Designing a minibinder against a plasmid stabilization protein from Micrococcales

Target sequence: MRFTQREHPEARDELRAGALWYDDPATGQELLDATLHARRSIAAAPDAWPPFGIEDRPPVVRKKRVRGFPYLVIYYVMAGEIVIVAYAHEKRLPGYWAQRVEKLT

Starting binder: NKKRKMTKKDIKKFKKKFLKNIDKVIEEYKKNKNISLEELSSEFAKKFNKVLKEFPEYDKEDILDRFAPLLEEELDKVLQ

Predicted complex (target, then binder):
Amino acid sequence: MRFTQREHPEARDELRAGALWYDDPATGQELLDATLHARRSIAAAPDAWPPFGIEDRPPVVRKKRVRGFPYLVIYYVMAGEIVIVAYAHEKRLPGYWAQRVEKLT
Amino acid sequence: NKKRKMTKKDIKKFKKKFLKNIDKVIEEYKKNKNISLEELSSEFAKKFNKVLKEFPEYDKEDILDRFAPLLEEELDKVLQ
Repeated sequence: MRFTQREHPEARDELRAGALWYDDPATGQELLDATLHARRSIAAAPDAWPPFGIEDRPPVVRKKRVRGFPYLVIYYVMAGEIVIVAYAHEKRLPGYWAQRVEKLT
Repeated sequence: NKKRKMTKKDIKKFKKKFLKNIDKVIEEYKKNKNISLEELSSEFAKKFNKVLKEFPEYDKEDILDRFAPLLEEELDKVLQ
């Protein structure tokens, strides 16, 4: 059985913008392909990747490097579902995506 | 320095240790199907990270990227 994934609309917008930023469309496509690979790796072992959350409480926010690009996939797991909250460029302020994270009480 | 690649010997050694460590998790799952699939996957991840500690000379995310397909394959086998 595989974990389903869903993607926050702002994360999808970030990735689209990141891919379009490159003058060479082939490079933008390579970013998209590398991101898909990163998401498959996440789905294979959702709890194995490093924590990256700002807060000490659930859900645990984790990060996965996008190979070959200065991007991180930021995600958490809730109710057996992988929620992608950001495709964060490494130069952006850490935690700018925090409001996208659904909180457990 | 931080881009050191795993040797073929260490790849085989890692795989062997990981598969041995998940044997008990798989046996417990077969014996007691009350363990959720999420718990099974989490236990595989814990065993993987335990074995990673025995290979500190390598970048941990690089090892995870290399072996993520193996983790998925082993989970799929249990679910069949």

Every structure and every change in binding described here is a computed prediction, and none has been measured.

What happens if the binder's leucine 37 changes to methionine and its alanine 45 to glutamate? The mutant underperforms the starting design by a wide margin in silico, and no reliable complex emerges. Leu37 rested on the target's Met1, and Ala45 on its Asp47 and Ala48. A glutamate beside Asp47 could bring crowding and charge repulsion, but either replacement may be responsible.

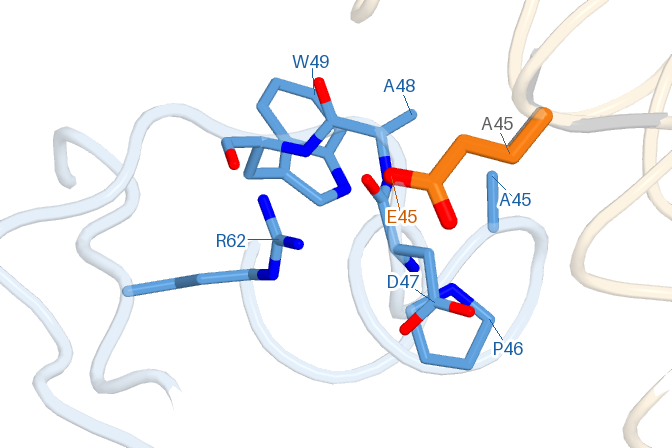
Alanine 45 to glutamate, overlaid on the earlier pose near the target's Asp47 and Ala48, with the old side chain gray, the new one orange and target residues blue. Here and below, any dashes link polar atoms that lie close in one sampled model; the text goes by what most predictions agree on, which may be fewer bonds.

What about changing the binder's aspartate 65 to glutamate? This mutant outperforms the start in silico and becomes the best design so far. Aspartate hydrogen-bonded to the target's Ser41, lay against Trp49 and formed salt bridges with Lys64 and Arg67. Glutamate keeps the Lys64 bridge and hydrogen-bonds to His37, so its extra reach may help here.

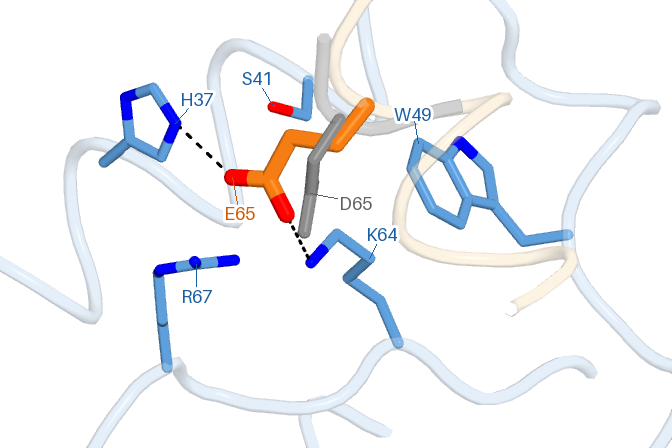
Aspartate 65 to glutamate, with the target's His37, Ser41, Trp49, Lys64 and Arg67.

How does the binder respond to leucine 37 to methionine together with leucine 64 to phenylalanine? In silico it badly underperforms the best design so far, with no dependable pose. Leu37 lay on the target's Arg2 and Phe3, and Leu64 on its Ala48 and Trp49. The ring may be too bulky, but both pairs containing methionine 37 have fared poorly, so the cause is unresolved.

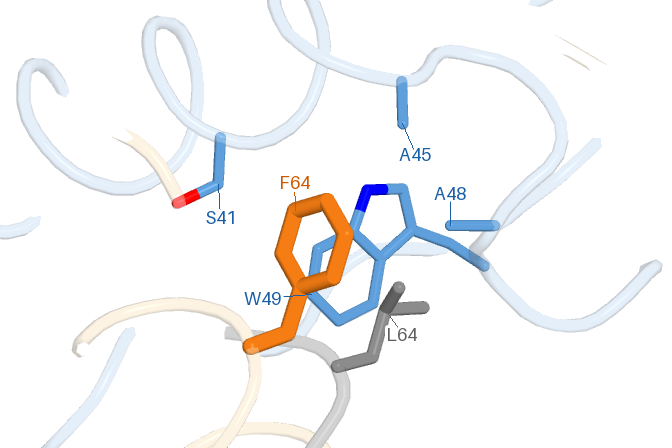
Leucine 64 to phenylalanine, with the target's Ser41, Ala45, Ala48 and Trp49.

Suppose we change the binder's glutamate 65 to glycine: what follows? The mutant underperforms severely in silico, and its placement on the target becomes uncertain. Glycine has no side chain to reach the target's His37 or Lys64, and its flexibility may also weaken the binder's third helix.

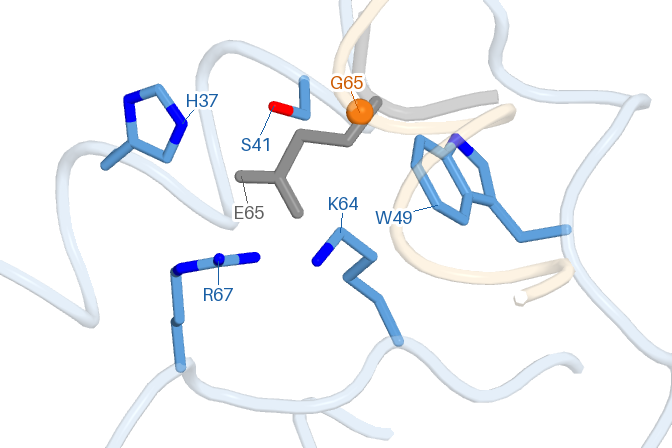
Glutamate 65 to glycine, overlaid on the earlier pose with the target's His37, Ser41, Trp49, Lys64 and Arg67.

What does serine 42 to lysine do in the binder's second helix? It outperforms the best design so far in silico and is carried forward. Serine only grazed the target's Asp47, whereas lysine packs against it, and the binder's Ser41 gains a hydrogen bond to that same aspartate. A long, positive side chain plausibly suits this acidic spot, although no salt bridge is modelled.

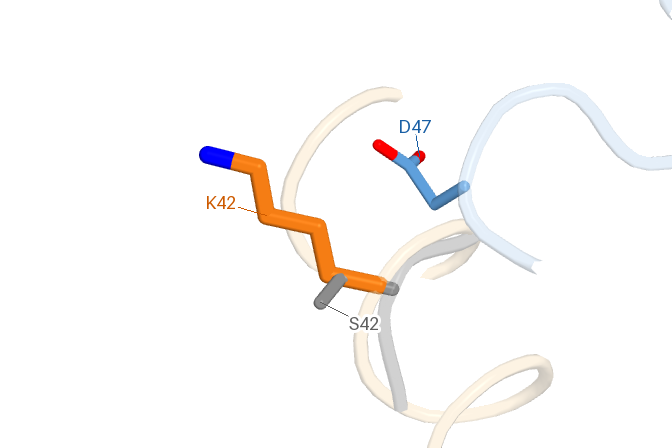
Serine 42 to lysine, beside the target's Asp47.

Now, what of proline 69 to tryptophan with aspartate 76 to glutamine? Together these binder replacements underperform in silico. Tryptophan, like proline, only brushes the target's Ala44, while glutamine gives up the salt bridge to Arg2. Farther away, the binder's Glu61 loses contact with the target's Trp49 and the backbone of Arg65. The missing charge is a plausible cause, though the tryptophan may contribute.

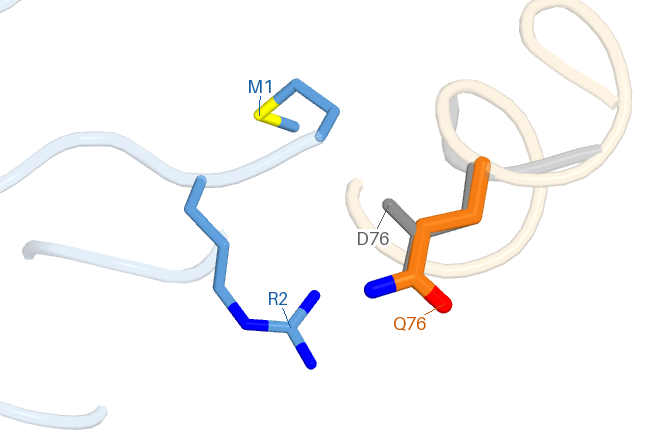
Aspartate 76 to glutamine, with the target's Met1 and Arg2.

And if the binder's aspartate 59 changes to asparagine and its alanine 68 to serine? This pair underperforms the best design so far in silico. The neutral loop residue loses its salt bridge to the target's Arg65, while serine skims the same surface that alanine did. The binder's Glu61 also loses its hold on the target's Trp49, Lys63 and Arg65 backbone. Less charge near this basic strand could explain the result, but neither replacement is tested alone.

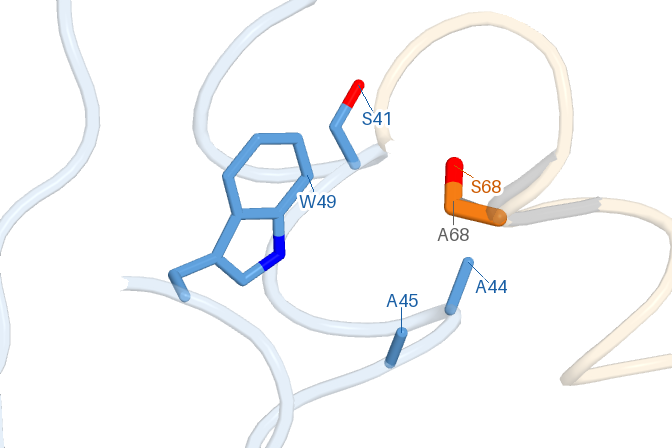
Alanine 68 to serine, with the target's Ser41, Ala44, Ala45 and Trp49.

Where does the binder's aspartate 62 to phenylalanine leave us? Performance in silico is about level, and the replacement is not kept. Salt bridges to the target's Arg65 and Arg67 give way to packing on Arg67, and the binder's Asn49 gains a hydrogen bond to the backbone of the target's Ala48. These gains may offset the lost bridges and some lost Glu61 contacts on the binder.

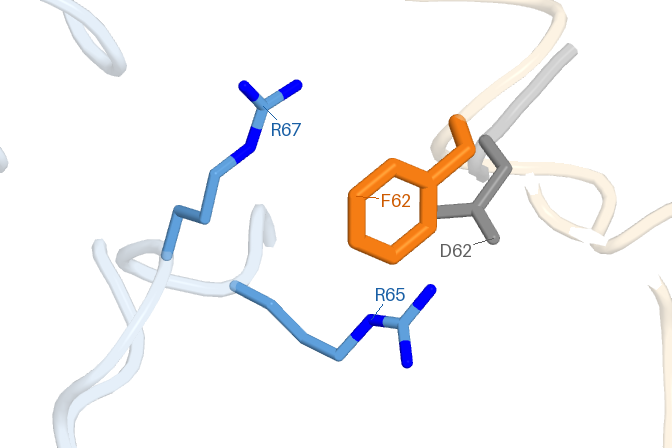
Aspartate 62 to phenylalanine, with the target's Arg65 and Arg67.

What comes of changing the binder's phenylalanine 48 to tyrosine? The mutant roughly matches the best design so far in silico and is set aside. Phenylalanine made no consistent contact with the target, and tyrosine merely grazes its Ala48, so the added hydroxyl seems to offer little.

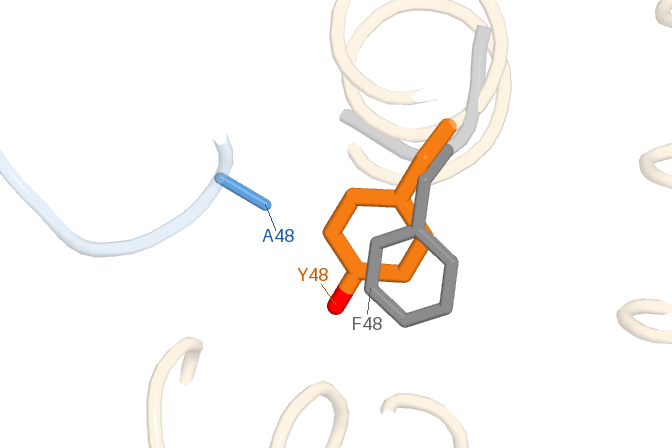
Phenylalanine 48 to tyrosine, near the target's Ala48.

How about leucine 64 to lysine in the binder? It underperforms heavily in silico. Lysine still lies on the target's Ala48 and Trp49, and even adds a hydrogen bond to the Ala48 backbone. However, the binder's Glu38, Ala45 and Glu61 lose packing on the target's Gly80, Ala48 and Pro50, respectively. Burying a charge on this nonpolar patch probably costs more than the new contacts repay.

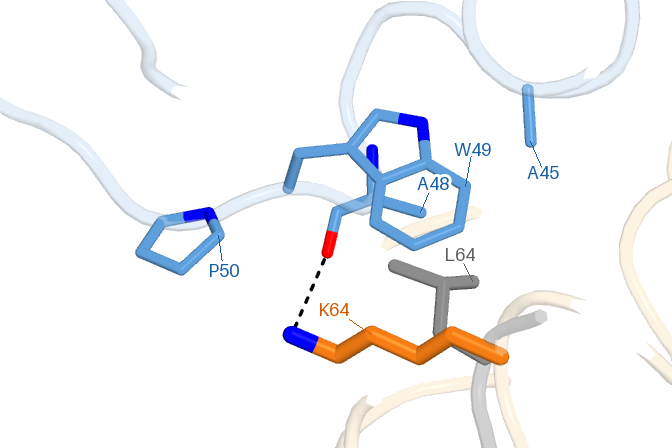
Leucine 64 to lysine, with the target's Ala45, Ala48, Trp49 and Pro50.

What if the binder's leucine 37 changes to valine? The result in silico is essentially a tie, and leucine stays. The shorter valine trades packing on the target's Arg2 and Phe3 for a slight touch on Arg2, while the binder's Asn49 gains a hydrogen bond to the backbone of the target's Ala48. Full packing here appears dispensable with this small nonpolar residue.

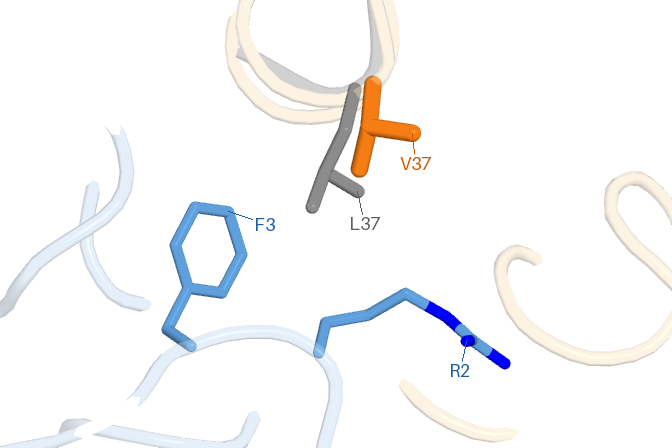
Leucine 37 to valine, with the target's Arg2 and Phe3.

What do we get by changing the binder's glutamate 65 back to aspartate? In silico the mutant neither outperforms nor underperforms, so glutamate remains. Aspartate loses hydrogen bonds to the target's His37 and Ser41, but keeps Trp49 and Lys64 and adds a salt bridge to Arg67. Glutamate's earlier advantage does not reappear with Lys42 in the binder, which suggests that the negative charge matters more than the length.

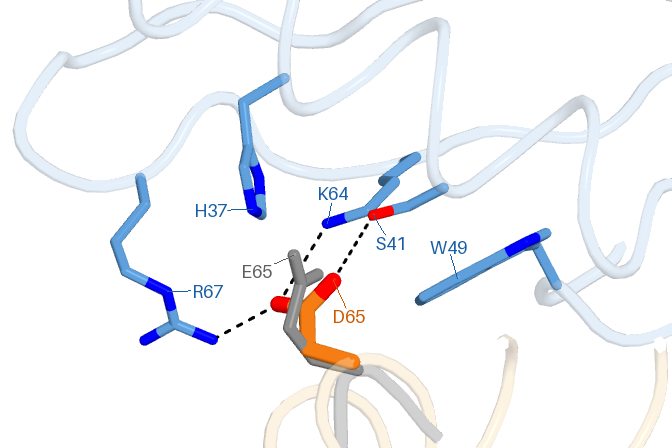
Glutamate 65 to aspartate, with the target's His37, Ser41, Trp49, Lys64 and Arg67.

How does the binder's glutamate 61 to tyrosine fare? It greatly underperforms the best design so far in silico. Tyrosine preserves the packing on the target's Trp49, Pro50 and Arg65, but loses the salt bridges to Lys63 and Arg65 and the hydrogen bond to the Arg65 backbone. The binder's Asp62 lets go of that arginine too. Packing alone seems unable to stand in for the carboxylate.

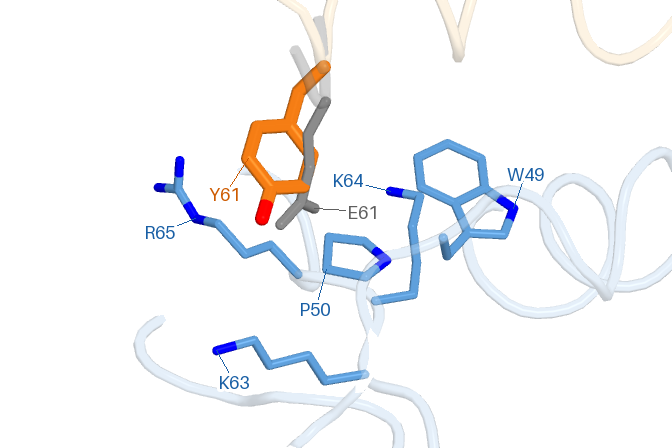
Glutamate 61 to tyrosine, with the target's Trp49, Pro50, Lys63 and Arg65.

What happens when the binder's phenylalanine 48 to tyrosine is paired with leucine 75 to methionine? The mutant outperforms the best design so far in silico, and both replacements are kept. Neither old residue touched the target consistently; now tyrosine brushes its Ala48 and methionine its Ala44. Tyrosine alone made no difference, which points to the methionine or the combination, but such light contacts do not explain the gain.

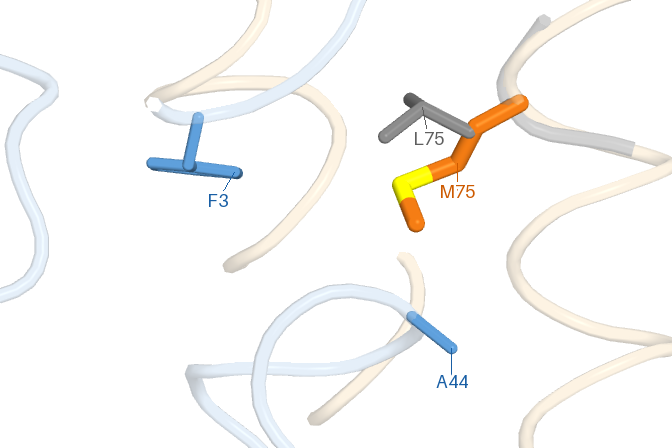
Leucine 75 to methionine, with the target's Phe3 and Ala44.

What is the effect of the binder's leucine 37 to aspartate? In silico, this mutant underperforms sharply. Leucine covered the target's Met1, Arg2 and Phe3, whereas aspartate scarcely reaches Arg2, and the binder's Glu65 slips off the target's Trp49. Valine also made little contact yet was tolerated, so the likelier problem is a charge in greasy surroundings, or disturbance of the binder's helix.

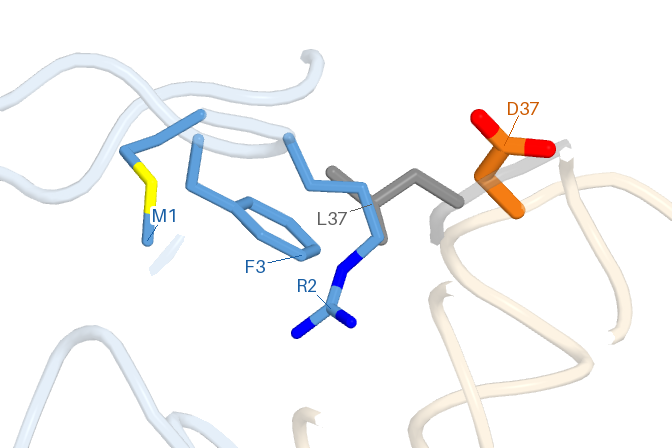
Leucine 37 to aspartate, with the target's Met1, Arg2 and Phe3.

And what if leucine 37 to aspartate comes with aspartate 62 to phenylalanine? The binder again underperforms by a large margin in silico. Asp37 makes no lasting target contact, and Phe62 only skims the target's Arg65 and Arg67 where salt bridges stood. Aspartate 37 alone caused a large drop and phenylalanine 62 was neutral in an earlier design, so the former is probably the main cause.

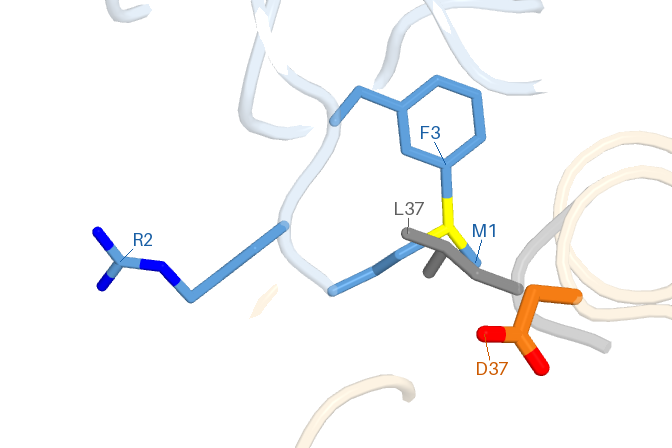
Leucine 37 to aspartate in the double mutant, with the target's Met1, Arg2 and Phe3.

The best design overall carries serine 42 to lysine, phenylalanine 48 to tyrosine, aspartate 65 to glutamate and leucine 75 to methionine. It far outperforms the start in silico, with a confidently predicted interface.

Final binder: NKKRKMTKKDIKKFKKKFLKNIDKVIEEYKKNKNISLEELSKEFAKKYNKVLKEFPEYDKEDILERFAPLLEEEMDKVLQ

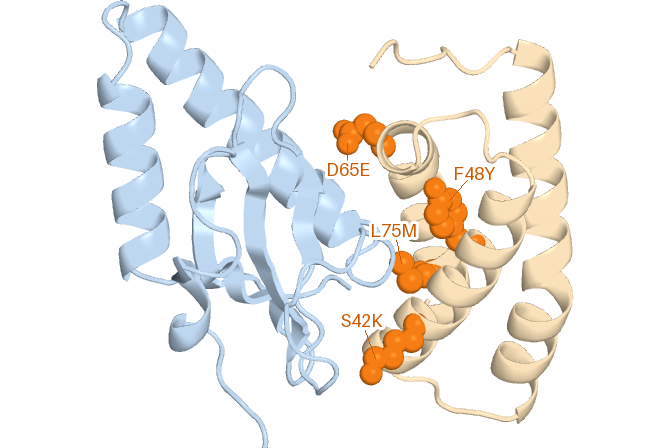
The whole final complex, with the target pale blue, the binder pale orange and the side chains that differ from the start as orange spheres.

So what does this target want from a binder? The predictions favor acidic side chains facing its basic stretch from Lys63 to Arg67, above all glutamate at binder position 61 and glutamate or aspartate at 65. Binder Asp59 and Asp76, which pair with the target's Arg65 and Arg2, look worth keeping, though each was changed only alongside another residue. Position 62 is more forgiving.

They also favor nonpolar binder residues at 64, where leucine rests on the target's Ala48 and Trp49, and at 37, where leucine or valine sits near the start of the target's chain. Lysine at binder position 42 suits the target's Asp47, and Tyr48 with Met75 helps as a pair. In the binder, the predictions argue against aspartate at 37, tyrosine at 61, lysine at 64 and glycine at 65. Methionine 37, glutamate 45 and phenylalanine 64 remain suspect, having appeared only in pairs that fared poorly.